# Mutations in a minibinder against ferrous iron transport protein A

The target was bacterial ferrous iron transport protein A.

Target sequence: MTQPEITLDQIRSGRTVRVVRIAGGWGIQQRLNQLGIHPADRIEVLRNGILGGPVLIRTHGIDMALGRGMARHVAVTADASKSGKPEADV

Starting minibinder sequence: QNGNNEFLVILRKKGDKEVPPMKVLVPANNPEEAPKYSEKEIKKLIKEIKKNGIEIEIKPIIGKKLSELSEEDKKIVLRYILFLAEHFIKKLQ

Folding the sequences together gives this model.
């Protein structure tokens, strides 16, 4: 609890992360769930210009241009599984 | 508040089968989150799209067709399309 959570909008291009939790109000959480973004999901950040514009991501084999306001509600952590198991993420 | 519009944007390089198309889901729900471009940047990107032979297909997934949107909402979707085209063109280089 001594460090703030890192959110999807802060992740550099080319990184893969894992969703820890979805924050925000009911409408944002429902919308992110409809887009297929859930806790424990892996997300690849394809492009993040940091200074503005949407975050281009890939998850579940789908590319998506996610607005930064939505991305900042997606708390993430580094994907430690990247080191061991590319095909079977168990 | 915002319309629940979602588009599949497909970008292709005309006449080049070696370049795989780029297919991106765009949930265009919040105008504040759309990419921002100056008029000069928009004109430049439109020229680059034409120069590189980029074809763009826009399929509605949720909500209205692009033609059914207000002029303000069309401009929002255009900004997302320009963002994707800029990315696609950079990958060609």
């Amino acid at each position: 609890m001594t460090q703030p959570e890192i959110t999807l909008d802060q992740i550099r291009s080319g990184r893969t992360v894992r969703v820890v939790r979805i924050a925000g109000g009911w409408g944002i959480q429902q919308r992110l769930n409809q887009l297929g973004i859930h806790p424990a999901d892996r997300i690849e950040v394809l492009r993040n210009g940091i200074l503005g514009g949407p975050v281009l991501i890939r998850t579940h084999g789908i590319d998506m241009a996610l607005g930064r306001g939505m991305a900042r509600h997606v708390a993430v952590t580094a994907d430690a599984s990247k080191s061991g198991k590319p095909e079977a993420d168990v | 508040q915002n319309g629940n519009n979602e588009f599949l944007v497909i970008l292709r390089k005309k006449g080049d089968k070696e370049v795989p198309p780029m297919k991106v889901l765009v949930p265009a729900n919040n105008p504040e989150e759309a990419p921002k471009y100056s008029e000069k940047e928009i004109k430049k990107l439109i020229k680059e799209i034409k120069k590189n032979g980029i074809e763009i297909e826009i399929k509605p997934i949720i909500g209205k067709k692009l033609s059914e949107l207000s002029e303000e909402d069309k401009k929002i979707v255009l900004r997302y399309i320009l963002f994707l085209a800029e990315h696609f063109i950079k990958k060609l280089q």

All structures and effects were predicted by computer, and none was measured in a laboratory.

## 1. V26Y+E33M

V26Y+E33M was predicted to destabilize the complex strongly, so the starting sequence remained the working design. Binder loop residue E33 had rested against target G67 and G69, hydrogen-bonding to the G69 backbone. Methionine lost that bond and only grazed target P54 and G67. On the binder's second strand, V26 had brushed target A65, while tyrosine found no lasting partner.

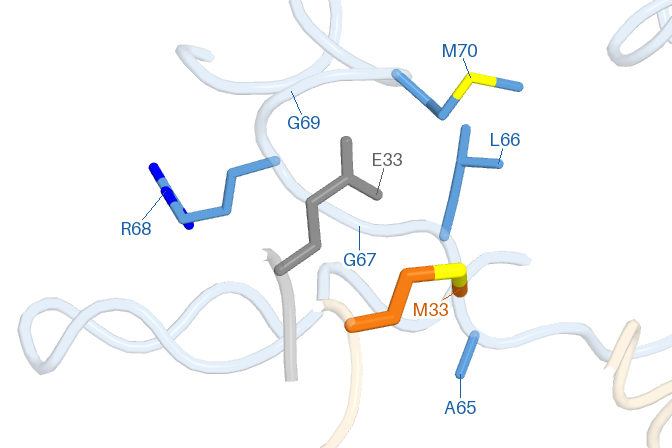
E33M near target G67, R68 and G69, with the old side chain gray, the new one orange and target residues blue. Only one of the repeated predictions is pictured each time, with dashes for its possible hydrogen bonds; the description keeps to bonds found in a majority of the models.

## 2. K23A+F83H

A large destabilization was predicted for K23A+F83H, and the pair was dropped. F83, on the binder's second helix, had lain against target R47, P54 and L56, whereas second-strand K23 hardly reached target D63. The variant could not be placed reliably. A smaller, more polar histidine may suit that largely nonpolar patch poorly, though its effect was not isolated.

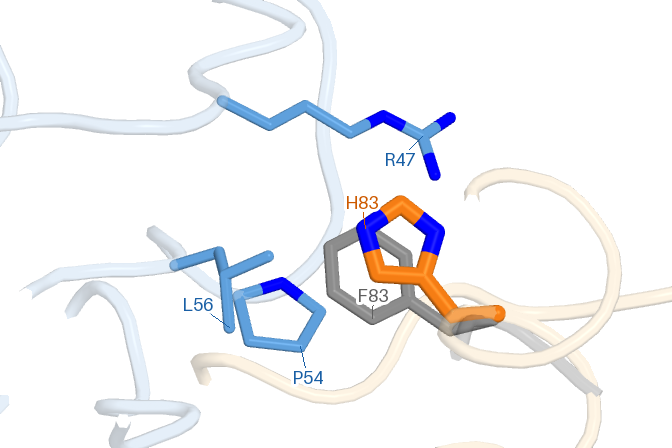
F83H overlaid on the earlier pose, beside target R47, P54 and L56.

## 3. P27W+F83Q

P27W+F83Q was predicted to destabilize the complex severely and was discarded. Binder P27, on the second strand, had contacted target L35. Tryptophan added bulk there, while glutamine removed the aromatic ring facing target R47, P54 and L56. Either could have spoiled the fit, but no dependable binding geometry emerged to tell them apart.

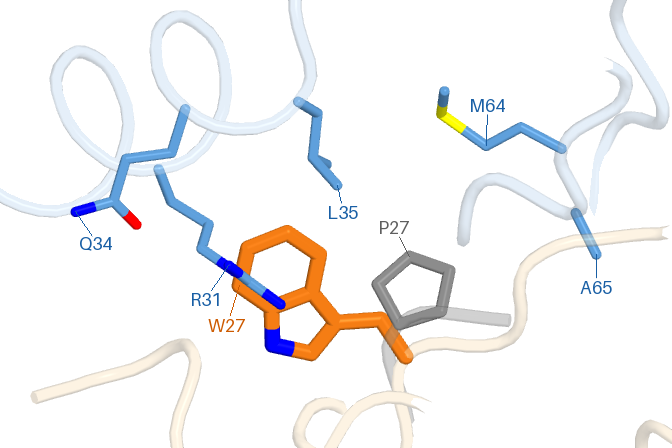
P27W superimposed on the earlier pose, near target R31, Q34 and L35.

## 4. N5A+E33R

The loop mutations N5A+E33R were predicted to be strongly destabilizing and were not kept. Binder N5 had only skimmed target R31, while E33 had bonded to the backbone of target G69. Arginine reverses glutamate's charge and donates hydrogen bonds instead of accepting them. That was a plausible mismatch, although the variant's placement was too uncertain to confirm it.

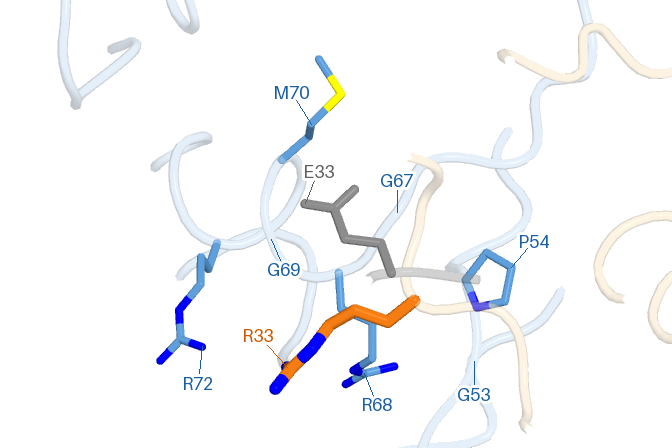
E33R laid onto the earlier pose, near target G67, R68, G69 and R72.

## 5. L25R+F83W

L25R+F83W was predicted to stabilize the complex and became the working design. On the binder's second strand, R25 preserved leucine's backbone hydrogen bonds to target D63 and A65 and its contact with M64. The longer side chain also reached target I62 and L35, hydrogen-bonding to the L35 backbone. Binder W83 still covered target R47, P54 and L56 and gained a backbone hydrogen bond to R47. Both mutations extended existing contacts, so neither could be credited alone.

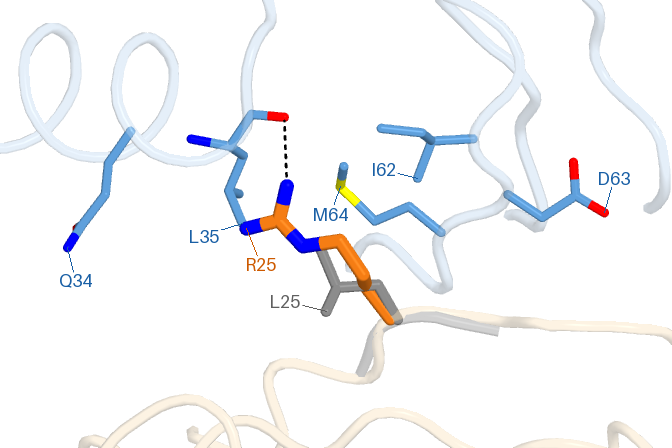
L25R among target L35, I62, D63 and M64.

## 6. R25L+Y80W

R25L+Y80W was predicted to destabilize the complex, leaving variant 5 as the working design. The restored leucine kept the strand pairing and touched target L35 and M64, but lacked arginine's hydrogen bond to L35 and its contact with I62. On the binder's second helix, W80 met target P54 and A65 just as tyrosine had, apparently offering little compensation.

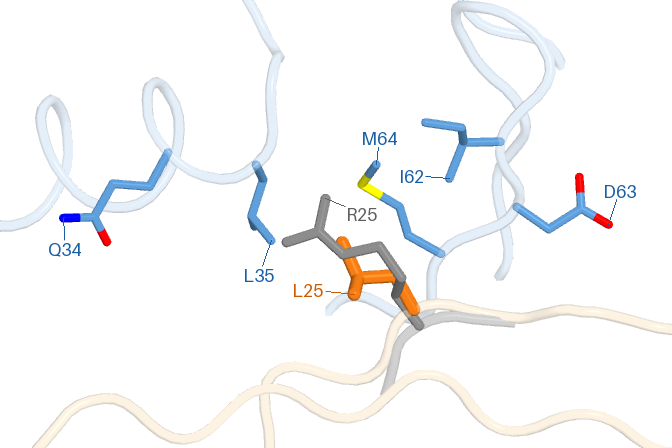
R25L beside target L35, I62 and M64.

## 7. V24A+R25L+Y80W

V24A+R25L+Y80W was predicted to stabilize the complex, and all three mutations entered the working design. Binder V24, on the second strand, had touched target L56, D63, M64 and A65. Alanine touched only A65, and the binder shifted. Its L25 now nestled against target R31, L32 and L35, and its W80 reached beyond target P54 and A65 to L66 and G67.

Elsewhere, binder L8 met target L35, and binder M22 and K23 engaged target D63, the latter through a backbone hydrogen bond. Binder P27 left target L35, and binder W83 left target R47. Only V24A distinguished this sequence from variant 6, so it made the difference in this background, probably by letting the neighboring large side chains settle more favorably.

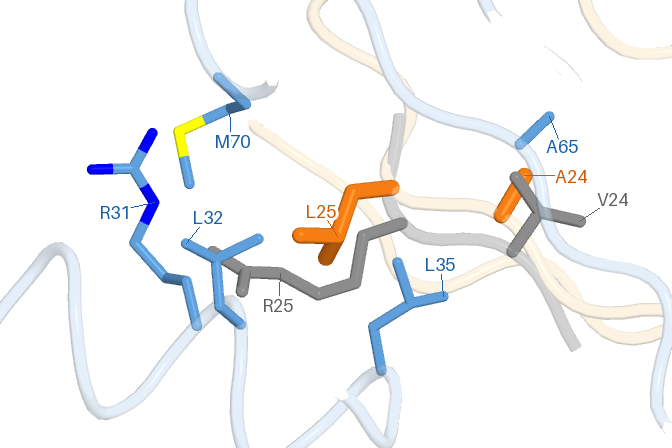
R25L and V24A near target R31, L32, L35 and A65, with the old binder laid onto the new pose.

## 8. E6K+P21A+I61M

Predicted stability fell sharply with E6K+P21A+I61M, which was set aside. Target R31 had formed a salt bridge with E6 on the binder's first strand and touched I61 on its third. Binder loop residue P21 had only grazed target I62 and D63. No reliable arrangement was found, but repulsion between the new lysine and target R31 was a likely contributor.

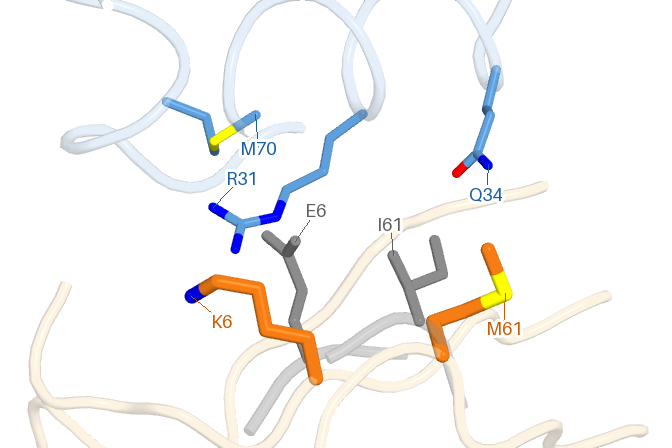
E6K and I61M near target R31, Q34 and M70.

## 9. M22L+L25D

M22L+L25D was predicted to destabilize the complex greatly and was not adopted. On the binder's second strand, L22 retained contact with target D63 and added M64. Binder D25 kept the backbone bond to target A65 but exchanged packing against R31, L32 and L35 for M70. Binder L8 also lost target L35, and binder W80 lost target A65. A short, charged side chain probably made a poor substitute for leucine against the target helix.

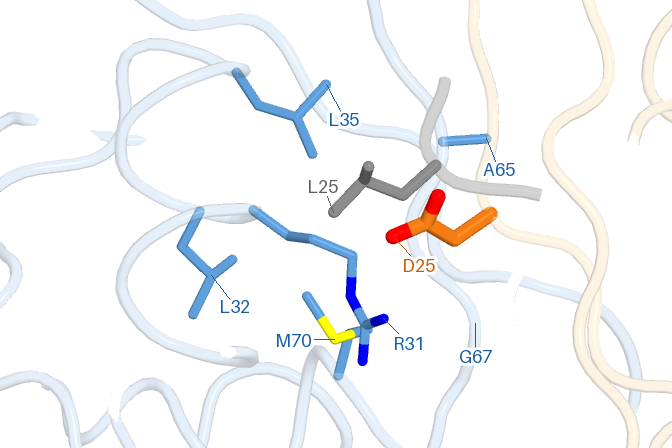
L25D among target R31, L32, L35 and M70.

## 10. N4D+E6Y

N4D+E6Y left predicted stability essentially unchanged, and the working design stood. Binder Y6 gave up the salt bridge to target R31 and instead lay against R31 and M70. In the binder's loop, D4 formed a bridge to that arginine, where asparagine had lacked a steady partner. The relocated acid may have compensated for the one removed.

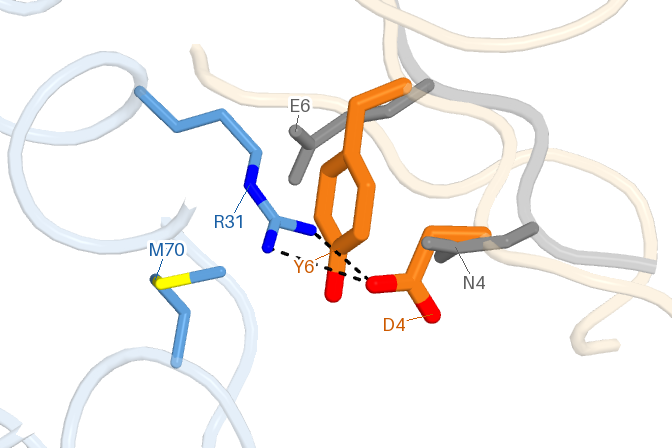
E6Y and N4D beside target R31 and M70.

## 11. L25D+K91E

Strong destabilization was predicted for L25D+K91E, so neither mutation was retained. Binder D25 lost leucine's packing on the target helix and the backbone bond to target A65. On the binder's second helix, K91 had bridged to target D63 while lying near the like-charged R58. Glutamate swapped that attraction and repulsion, making position 25 the likelier source of the loss.

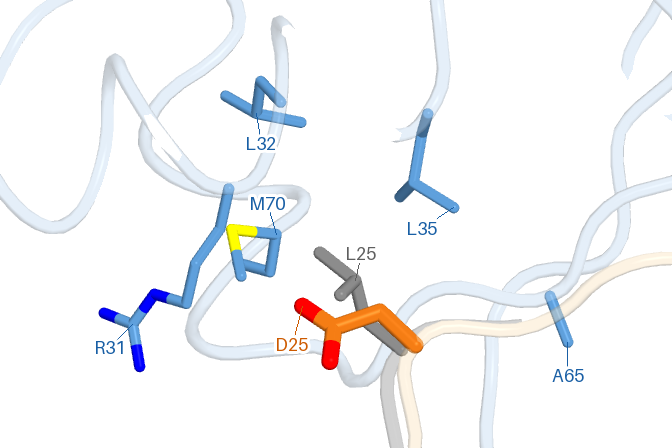
L25D near target R31, L35, A65 and M70.

## 12. K23L+L25D+W83F

K23L+L25D+W83F was predicted to destabilize the complex and was dropped. Binder L23 kept the backbone bonds to target D63 and A65, but its packing moved from L35 to I62 and M64. Binder F83 touched target R47 in place of L56. Binder D25 again lacked leucine's packing, yet formed a salt bridge with target R31, perhaps softening the loss relative to the earlier aspartate variants.

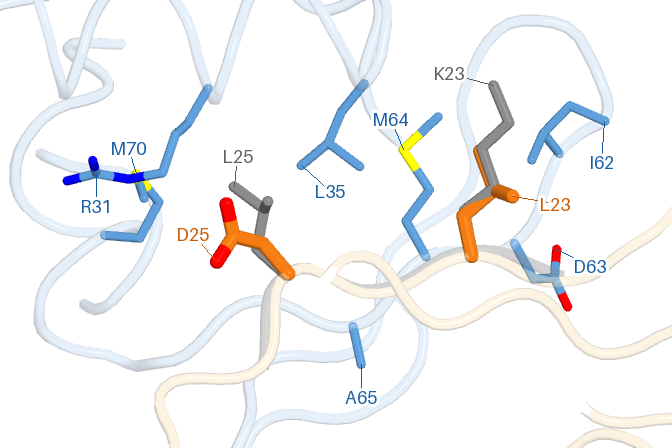
L25D and K23L with target R31, L35, I62 and M64.

## 13. E6M+K23H+L25V

With E6M+K23H+L25V, the complex was predicted to be far less stable, and the working design was kept. Binder M6 touched target Q34 and L35 instead of bridging to R31. The binder shifted, and its V25 took over the backbone bond to target D63, which binder H23 now only brushed. Valine faced target M64 rather than the helix, suggesting that strand pairing alone was insufficient.

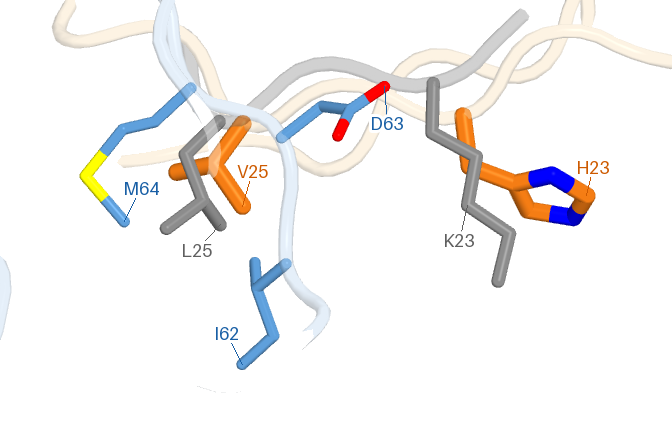
L25V and K23H near target I62, D63 and M64, with the old binder overlaid on the new pose.

## 14. E6R+W83F

E6R+W83F was predicted to destabilize the complex heavily and was discarded. Binder F83 retained contact with target P54, L56 and A65 and added V55, but binder R6 lost the salt bridge to target R31. The binder moved, breaking the backbone bonds from its K23 to target D63 and A65. As in variant 8, charge reversal was a plausible but unisolated cause.

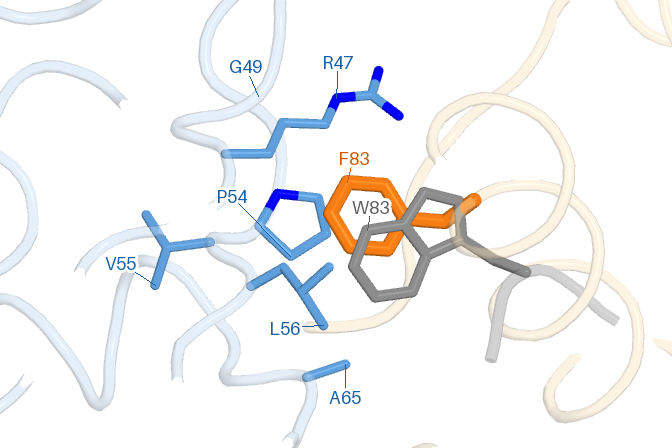
W83F against target P54, V55, L56 and A65.

## 15. K23R+A24L+E33D

A severe destabilization was predicted for K23R+A24L+E33D, which went no further. Binder K23 and A24 had lined the target strand, and binder E33 had bonded to the backbone of target R68. Leucine may have undone the close fit allowed by alanine, and aspartate may have been too short. Without a trustworthy placement, the contacts could not settle this.

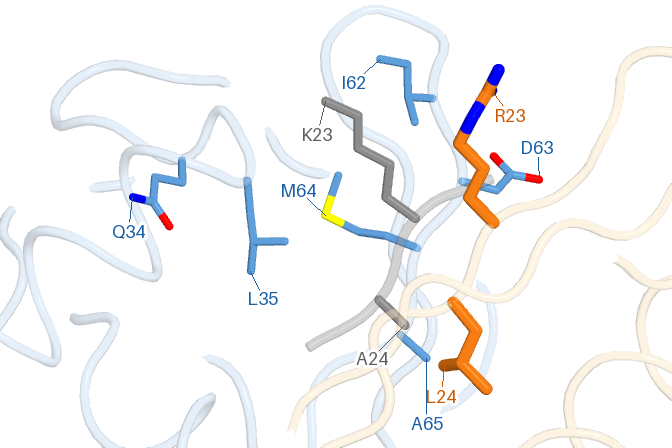
K23R and A24L near target L35, D63 and A65.

## 16. A24L+I61L+W80I

A24L+I61L+W80I was predicted to destabilize the complex strongly and was not carried forward. In a shifted pose, binder L24 met target D63 instead of A65, and binder K23 lost its strand pairing. Binder L61 lost hold of target R31, while binder I80 reached only target P54. Added bulk at position 24 and reduced coverage at position 80 may both have contributed.

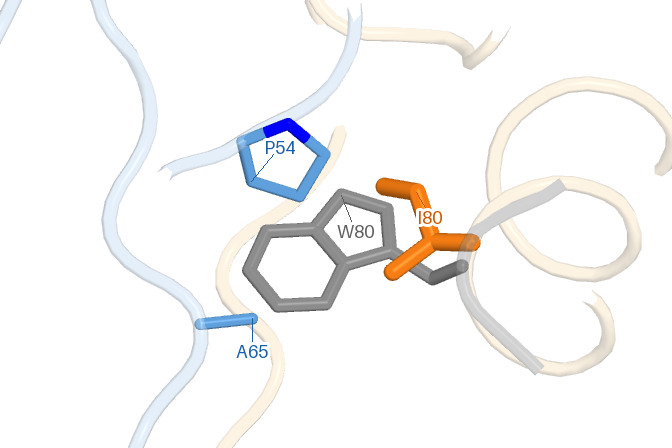
W80I beside target P54 and A65, with the old binder superimposed on the new pose.

## 17. K23G+E33W

K23G+E33W was predicted to be greatly destabilizing, and the working design was unchanged. Glycine removed the side chain that had touched target L35 and may have loosened the binder's pairing strand. Tryptophan replaced the carboxylate that had bonded to the backbone of target R68. The variant had no well-defined position on the target, so these explanations remained tentative.

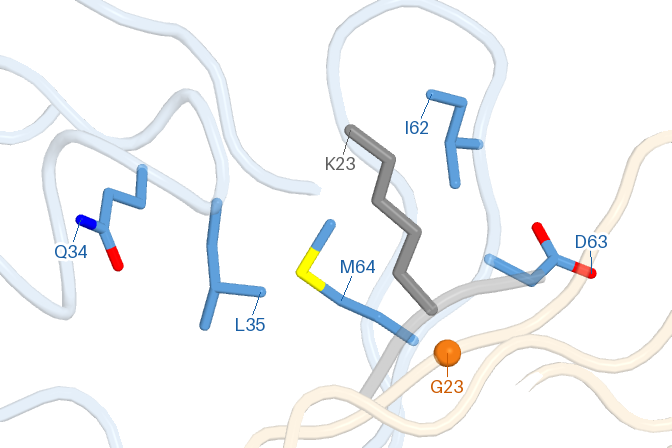
K23G near target L35, I62, D63 and M64.

## What the predictions favored

Variant 7 was the best design overall. It carried V24A+Y80W+F83W relative to the start and was predicted to form a far more stable complex, with a confidently modelled interface.

Final minibinder sequence: QNGNNEFLVILRKKGDKEVPPMKALVPANNPEEAPKYSEKEIKKLIKEIKKNGIEIEIKPIIGKKLSELSEEDKKIVLRWILWLAEHFIKKLQ

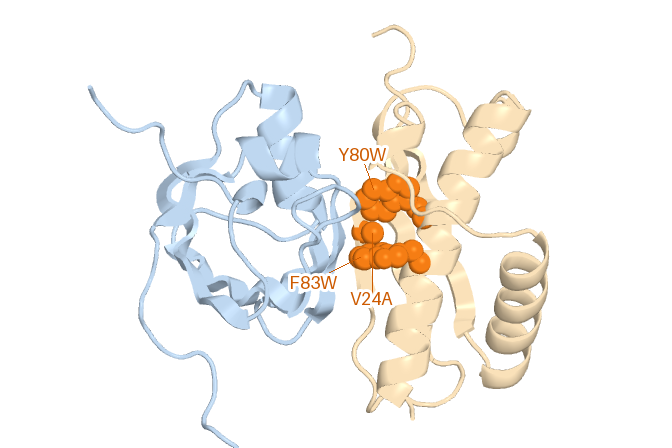
The final complex, with the target pale blue, the binder pale orange and side chains that differ from the start as orange spheres.

The predictions favored a binder strand paired with the backbone of target D63 and A65 through positions 23 and 25, with a small alanine between them. In that pose, leucine at 25 suited the target helix at R31, L32 and L35. Tryptophans at binder positions 80 and 83 covered the surface around target P54, L56 and A65, although their separate benefits were not established. Polar support came from an acid near target R31 and from binder E33 beside target G67 and R68.

The predictions disfavored positive charge at binder position 6, larger side chains at 24, aspartate at 25, replacement of E33, isoleucine at 80 and smaller polar residues at 83. Most of these changes appeared only in combination, so the clearest single lesson was to keep position 24 small, even at the cost of its own contacts.